# Designing a nanobody against a PqqD family protein

The target is a PqqD family protein from the TACK group.

Target sequence: MLRVLPKKTVKEQIEEEIGYLFDEETGYVYELNETACKIWILAKDGLTDEEIIKRMFQEYAVDKAILERDVKDFLEKLMKYRLVEVIR

Starting nanobody, numbered sequentially along the chain: EVQLQASGGGLVQAGGSLRLSCAASGSTISRYGMAWYRQSPGKERELVAKSFGRFTLYADSVKGRFTISNDAAKNTVDLQMNSLKPEDTAVYYCNAAPIRLIPSDDDGDDVWGQGTQVTVSS

The structures and binding effects described here come from computation, not from measurement.

## Round 1

Explain what swapping Arg100 to Ile and Pro103 to Asp does to the binder's predicted binding. In CDR3, Arg100 contacts target Tyr28, Tyr30 and Tyr81 and pairs backbones with Val29 and Glu31. Pro103 rests on target Asp73.

The pair enhances predicted binding and is carried forward. Ile100 keeps the backbone pairing and packs on Tyr28 and Tyr30, while Asp103 gains a backbone hydrogen bond to target Lys77. Isoleucine may suit this strand-like stretch, though neither swap is isolated here.

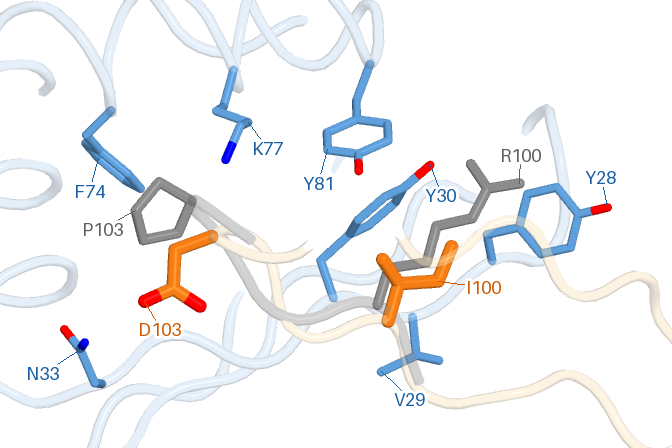
Arg100 to Ile and Pro103 to Asp near target Tyr28, Tyr30 and Lys77, with old side chains gray, new ones orange and target residues blue. The close-ups each come from a single predicted structure, whose polar contacts are dashed; some don't hold up in repeat predictions, and the text doesn't count them.

## Round 2

Do Gly33 to Ala, Lys50 to Arg and Asp106 to Glu impair predicted binding? Gly33 (CDR1) has no steady contact, Lys50 (CDR2) packs on target Phe22 and hydrogen-bonds to Gly27's backbone, and Asp106 (CDR3) grazes target Tyr81.

No, predicted binding improves, and all three join the running best. Ala33 brushes target Gly27 and Val29, Arg50 keeps the hydrogen bond and now packs on Gly27, and Glu106 makes no lasting contact. The fit around Gly27 may be snugger, but credit cannot be divided.

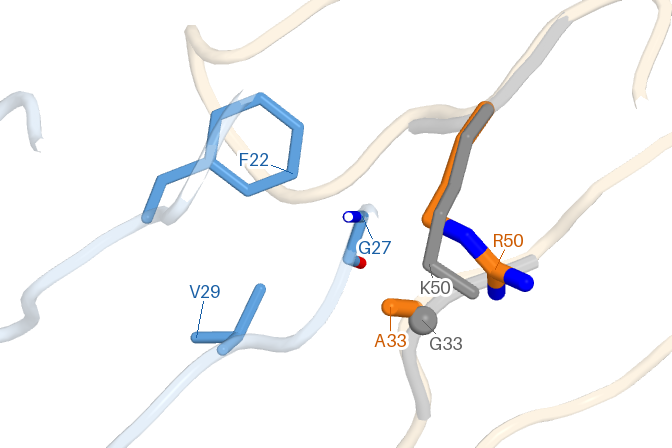
Lys50 to Arg and Gly33 to Ala near target Phe22, Gly27 and Val29, with the old binder laid onto the new pose.

## Round 3

How would Leu57 to Ile and Ile102 to Leu change the modelled interaction? Leu57 (CDR2) lies against target Phe22 and Glu24. Ile102 (CDR3) packs on target Leu32, Phe74 and Tyr81 and pairs backbones with Glu31.

They would weaken it greatly, so both are dropped. Ile57 loses Glu24, and binder Phe55 loses target Glu12 and Phe22. Leu102 actually adds target Tyr30 and Leu83. A disturbed CDR2 might outweigh those gains, but either swap could be responsible.

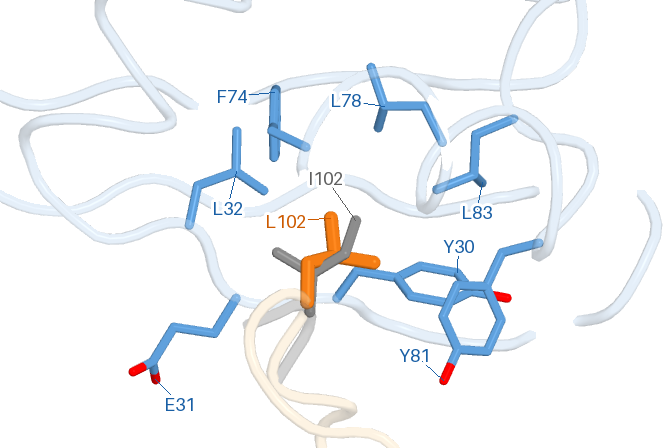
Ile102 to Leu among target Tyr30, Leu32, Phe74, Tyr81 and Leu83.

## Round 4

True or false: compared with the running best, Leu57 to Gly, Ile100 to Arg and Ile102 to Gly change predicted binding very little. Leu57 touches target Phe22 and Glu24, Ile100 now covers Tyr28, Tyr30 and Tyr81, and Ile102 meets Leu32, Phe74 and Tyr81.

False; predicted binding deteriorates sharply. No reliable pose emerges, so new contacts cannot be read. Losing three hydrophobic side chains at once probably removes too much packing.

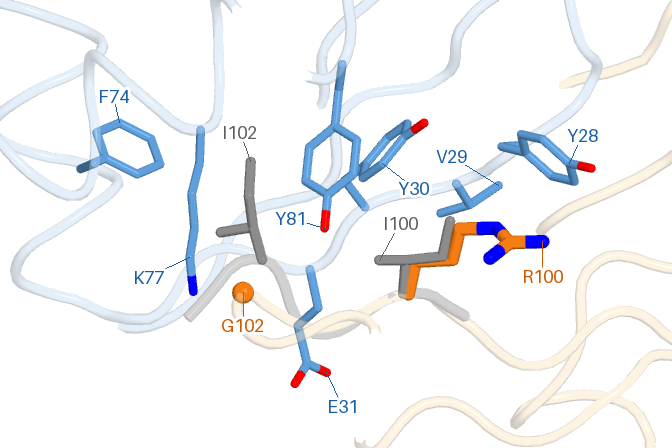
Ile100 to Arg and Ile102 to Gly with target Tyr28, Tyr30, Phe74 and Tyr81.

## Round 5

Explain what Ile100 to Arg and Ile102 to Gly do with Leu57 left in place. Both isoleucines pack on target Tyr81 and its neighbours and bond to the target's backbone.

They impair predicted binding, though less than in round 4, which suggests Leu57 matters. The backbone pairing survives, but Arg100 misses Tyr81 and Gly102 loses all side-chain packing. Backbone bonds alone seem unable to compensate.

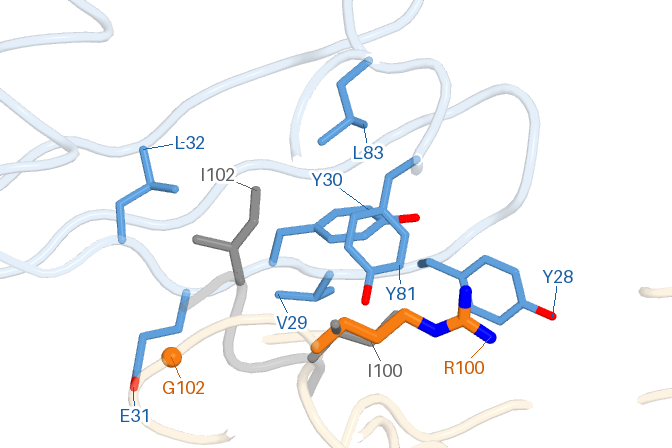
Ile100 to Arg and Ile102 to Gly beside target Val29, Glu31, Leu32 and Tyr81.

## Round 6

Do Phe55 to Tyr and Ile102 to Leu impair predicted binding? Phe55 (CDR2) spans target Lys11, Glu12, Gln13 and Phe22, while Ile102 sits against Leu32, Phe74 and Tyr81.

Yes, it is impaired, and the running best stands. Tyr55 hydrogen-bonds to Glu12's backbone but packs only on Phe22. Leu102 again reaches more target residues, so extra contacts evidently do not guarantee a better design.

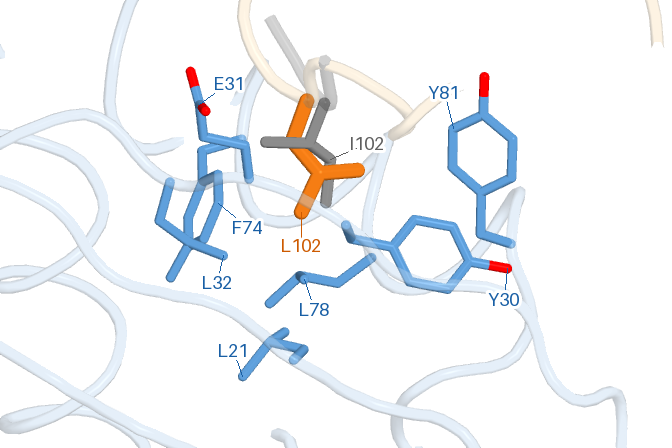
Ile102 to Leu near target Tyr30, Leu32, Phe74 and Tyr81.

## Round 7

How would Phe55 to Tyr alone change the modelled interaction? The original ring touches target Lys11, Glu12, Gln13 and Phe22.

It would weaken it. Tyr55 retains only Phe22, perhaps because its hydroxyl keeps the ring from seating as before. This swap could account for round 6 by itself, leaving Leu102's effect uncertain.

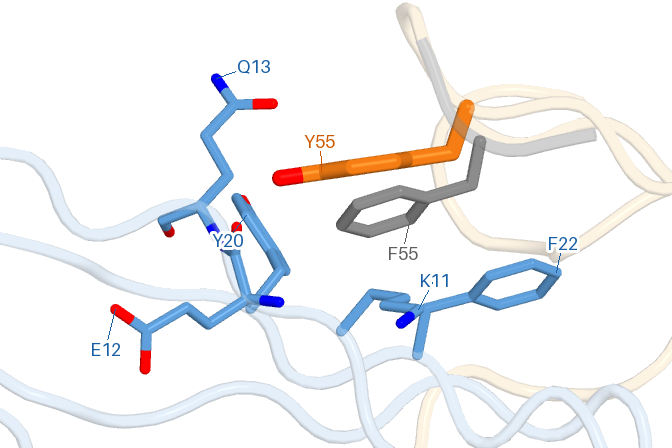
Phe55 to Tyr near target Lys11, Glu12, Gln13 and Phe22.

## Round 8

True or false: Phe55 to Ser, Leu101 to Ser and Ile102 to Met change predicted binding very little. Phe55 covers the patch around target Gln13 and Phe22, Leu101 (CDR3) leans on Glu31, and Ile102 contacts Leu32, Phe74 and Tyr81.

False; it deteriorates badly. Ser55 offers just a hydrogen bond to Gln13, Ser101 hardly reaches the target, and Met102 extends to target Tyr30, Lys77 and Leu78. The missing ring is a plausible cause, though not isolated.

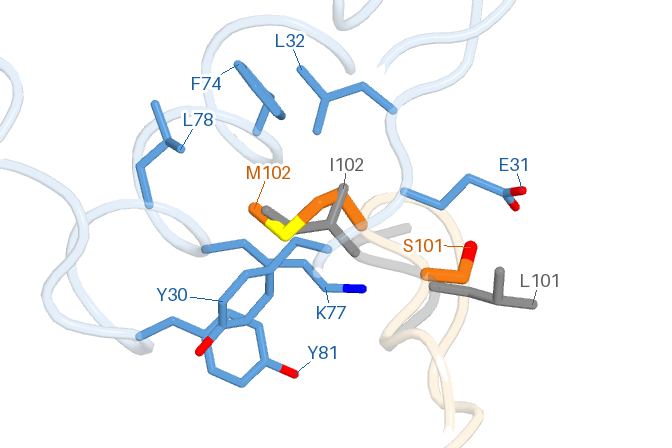
Ile102 to Met and Leu101 to Ser near target Glu31, Phe74, Lys77 and Leu78.

## Round 9

Explain what Phe55 to Trp and Asp110 to Thr do to predicted binding. Phe55 contacts target Lys11, Glu12, Gln13 and Phe22, whereas Asp110 (CDR3) has no regular partner.

They impair it. Trp55 keeps Gln13 and hydrogen-bonds to target Glu15 but leaves the other three, while Thr110 picks up target Tyr28. The larger ring may not fit phenylalanine's place.

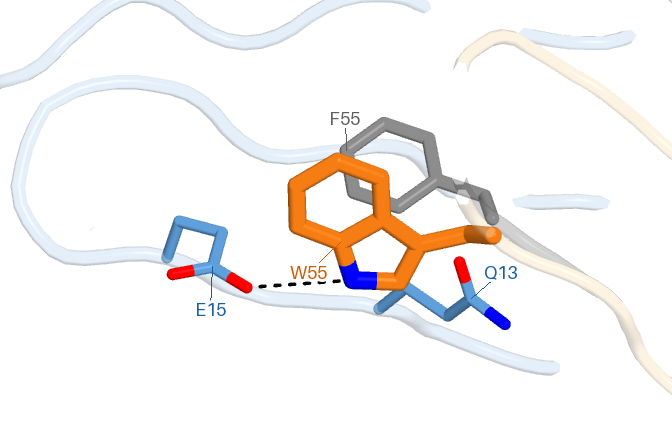
Phe55 to Trp beside target Gln13 and Glu15, with the old binder laid onto the new pose.

## Round 10

Does Ala97 to Leu impair predicted binding? Ala97, early in CDR3, makes no steady contact with the target.

No, it improves predicted binding, and Leu97 enters the running best. The longer side chain packs on target Tyr28, probably filling space that alanine leaves open. Binder Arg31 also gains a salt bridge to target Glu31 and Asp105 a hydrogen bond to target Tyr81, while Arg50 loses its hydrogen bond to Gly27.

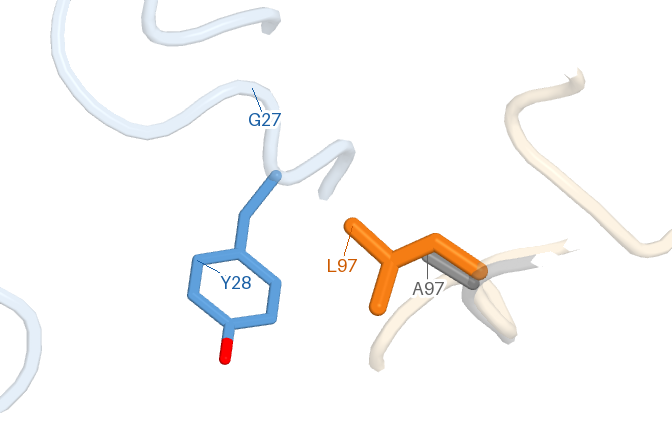
Ala97 to Leu next to target Gly27 and Tyr28.

## Round 11

How would Ile100 to Leu change the modelled interaction? Ile100 packs on target Tyr28, Tyr30 and Tyr81 while pairing backbones with Val29 and Glu31.

It would weaken it substantially. Leu100 keeps the pairing but loses Tyr81, and nearby hydrogen bonds to target Asn33 and Lys77 disappear. Isoleucine branches right next to the backbone, unlike leucine or arginine, which may help hold the loop extended.

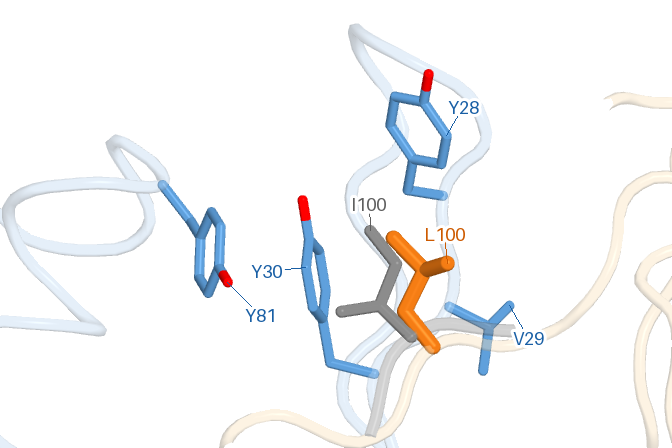
Ile100 to Leu among target Tyr28, Val29, Tyr30 and Tyr81.

## Round 12

True or false: compared with the running best, Arg31 to Tyr changes predicted binding very little. Binder Arg31 (CDR1) forms a salt bridge with target Glu31.

True, and Arg31 stays. Tyr31 finds no stable contact, so the salt bridge appears to contribute little, perhaps because water competes for the charges.

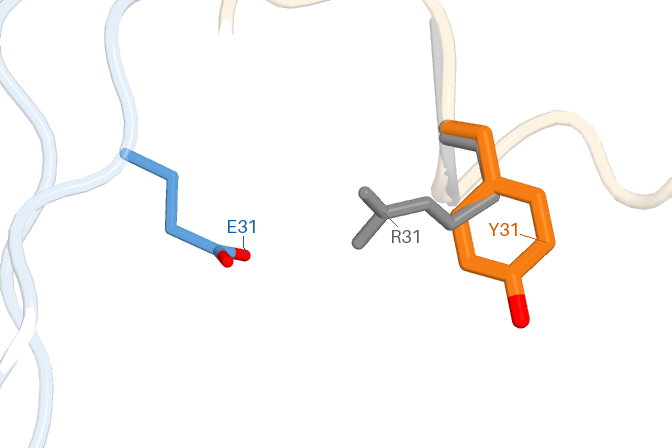
Binder Arg31 to Tyr near target Glu31.

## Round 13

Explain what returning Asp103 to Pro does to predicted binding. Asp103 now hydrogen-bonds to target Asn33 and, through a backbone bond, to Lys77.

It impairs it. Pro103 only skims those residues, and binder Ile102 loses its own backbone bond to Lys77. Proline lacks a polar side chain and constrains the loop, which suggests Asp103 contributed to round 1's gain.

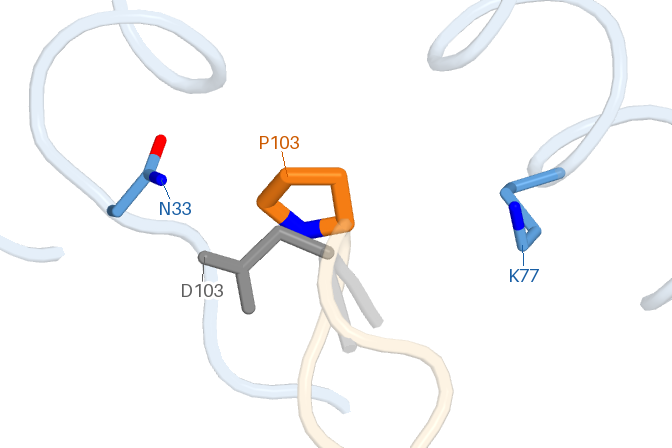
Asp103 to Pro beside target Asn33 and Lys77.

## Round 14

Does Leu101 to Glu impair predicted binding? Leu101 rests against target Glu31.

No; predicted binding is left essentially intact, and Leu101 remains. Glu101 sits near the like-charged Glu31 without evident cost. The contacts do not explain this tolerance, though the side chain may be largely exposed to water.

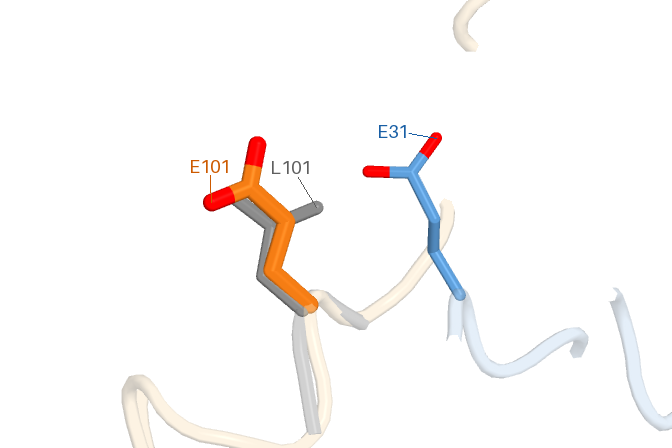
Leu101 to Glu next to target Glu31.

## Round 15

How would Arg31 to Ser, Leu57 to Arg and Ile99 to Arg change the modelled interaction? Binder Arg31 bridges to target Glu31, Leu57 touches Phe22 and Glu24, and Ile99 (CDR3) packs on Val29 and Glu31.

They would weaken it severely. Ser31 loses contact, Arg57 leaves Phe22 to hydrogen-bond with the backbone of target Glu24 and Glu25, and Arg99 forms a salt bridge with Glu31. Given round 12, replacing the two hydrophobic residues is the likelier problem.

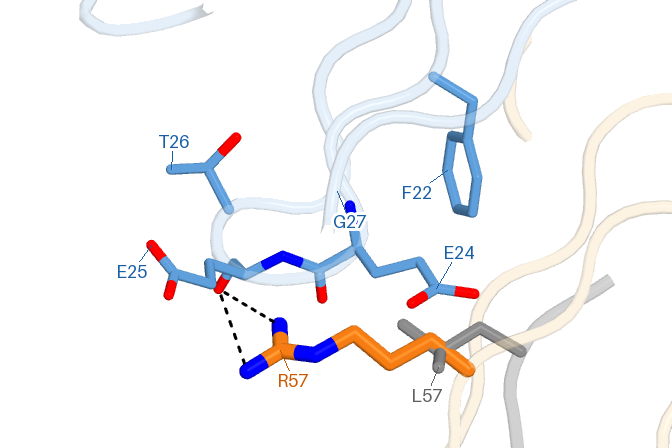
Leu57 to Arg near target Phe22, Glu24 and Glu25.

## Round 16

True or false: Phe55 to Leu changes predicted binding very little. In the running best, Phe55 touches target Lys11, Glu12, Gln13, Tyr20 and Phe22.

False; it deteriorates markedly. Leu55 loses Lys11 and Tyr20. Together with the tyrosine, serine and tryptophan variants, this suggests the site prefers a flat, nonpolar ring of phenylalanine's size.

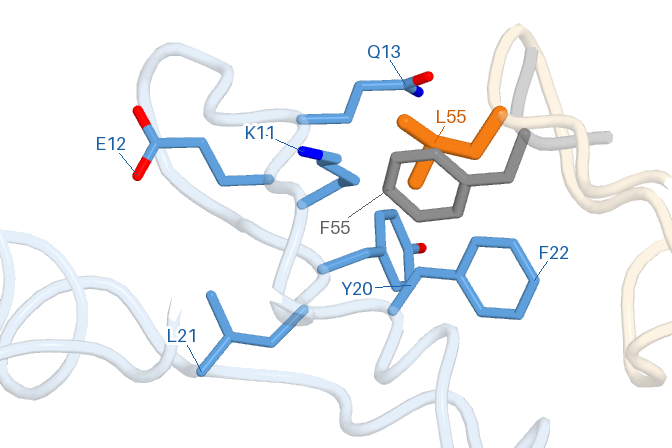
Phe55 to Leu among target Lys11, Glu12, Gln13, Tyr20 and Phe22.

## Round 17

Explain what Ala33 to Gly and Ile102 to Gly do to predicted binding. Ala33 lightly touches target Gly27 and Val29, while Ile102 packs on Leu32, Phe74 and Tyr81.

They impair it heavily. Gly33 loses contact, and Gly102 keeps only backbone bonds to target Glu31 and Lys77. As in round 5, an emptied hydrophobic pocket is the likely cost, although Gly33 may share the blame.

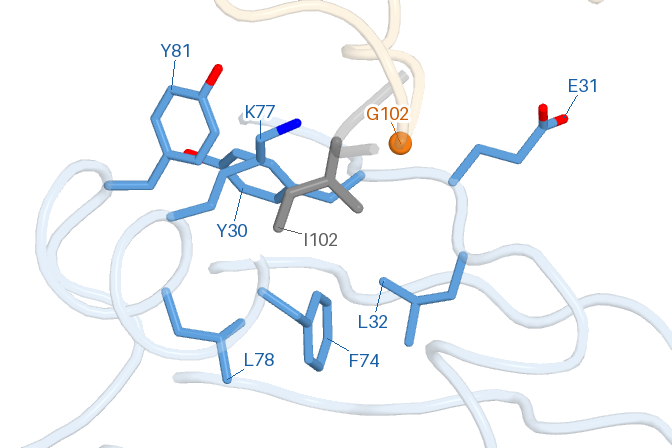
Ile102 to Gly near target Leu32, Phe74, Lys77 and Tyr81.

## Round 18

Do Phe52 to Ser, Thr56 to Ser and Asp105 to Gly impair predicted binding? In CDR2, Phe52 packs on target Tyr20 and Val29, and Thr56 grazes Phe22 and Glu24. Asp105 (CDR3) forms a salt bridge with target Lys80 and a hydrogen bond with Tyr81.

Yes, and by a wide margin. Ser52 keeps only Val29, Ser56 loses contact, and Gly105 just brushes Tyr81. Lost aromatic packing and lost polar bonds probably both count.

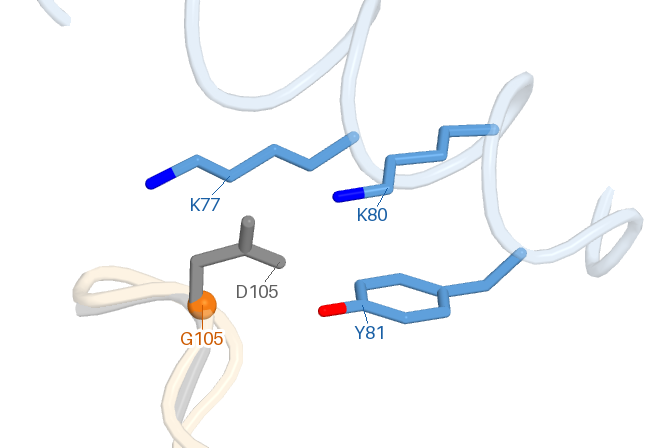
Asp105 to Gly near target Lys77, Lys80 and Tyr81.

## Round 19

How would Arg54 to Tyr and Asp105 to Tyr change the modelled interaction? Arg54 (CDR2) packs on and hydrogen-bonds to target Gln13, and Asp105 engages target Lys80 and Tyr81.

They would weaken it, so neither is kept. Tyr54 still packs on Gln13 without the hydrogen bond, and Tyr105 has no steady partner. Aromatic bulk seems a poor substitute for these polar links, though the swaps are not separated.

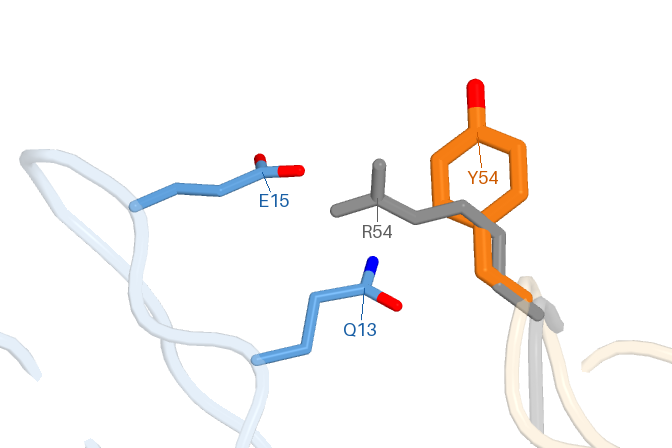
Arg54 to Tyr beside target Gln13 and Glu15.

## What this target wants from a binder

The best design comes from round 10 and is predicted to bind far better than the start, with a confidently modelled interface. It carries Ala33, Arg50, Leu97, Ile100, Asp103 and Glu106.

Final sequence: EVQLQASGGGLVQAGGSLRLSCAASGSTISRYAMAWYRQSPGKERELVARSFGRFTLYADSVKGRFTISNDAAKNTVDLQMNSLKPEDTAVYYCNALPIILIDSDEDGDDVWGQGTQVTVSS

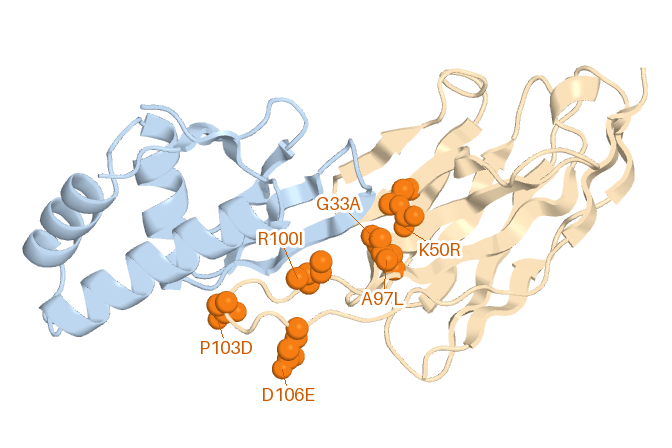
The final complex, with the target pale blue, the binder pale orange and side chains that differ from the start as orange spheres.

The predictions favor an extended CDR3 that pairs backbones with target Val29 and Glu31. Along it, they favor Leu97 against target Tyr28, Ile100 across Tyr28, Tyr30 and Tyr81, and a hydrophobic side chain at 102, with isoleucine the best supported, against Leu32 and Phe74. Asp103 supplies hydrogen bonds to target Asn33 and Lys77, and Asp105 probably helps at Lys80 and Tyr81.

In CDR2, they favor phenylalanine at 55, over target Gln13, Tyr20 and Phe22. Evidence from combined swaps also supports Phe52 and Leu57 there, and Ile99 in CDR3. Binder positions 31 and 101 tolerate the single swaps tried.

The predictions argue against leucine at 100, proline at 103, glycine at 102, and trading hydrophobic packing for small or charged residues. Even swaps as conservative as phenylalanine to tyrosine at 55 are computed to cost binding.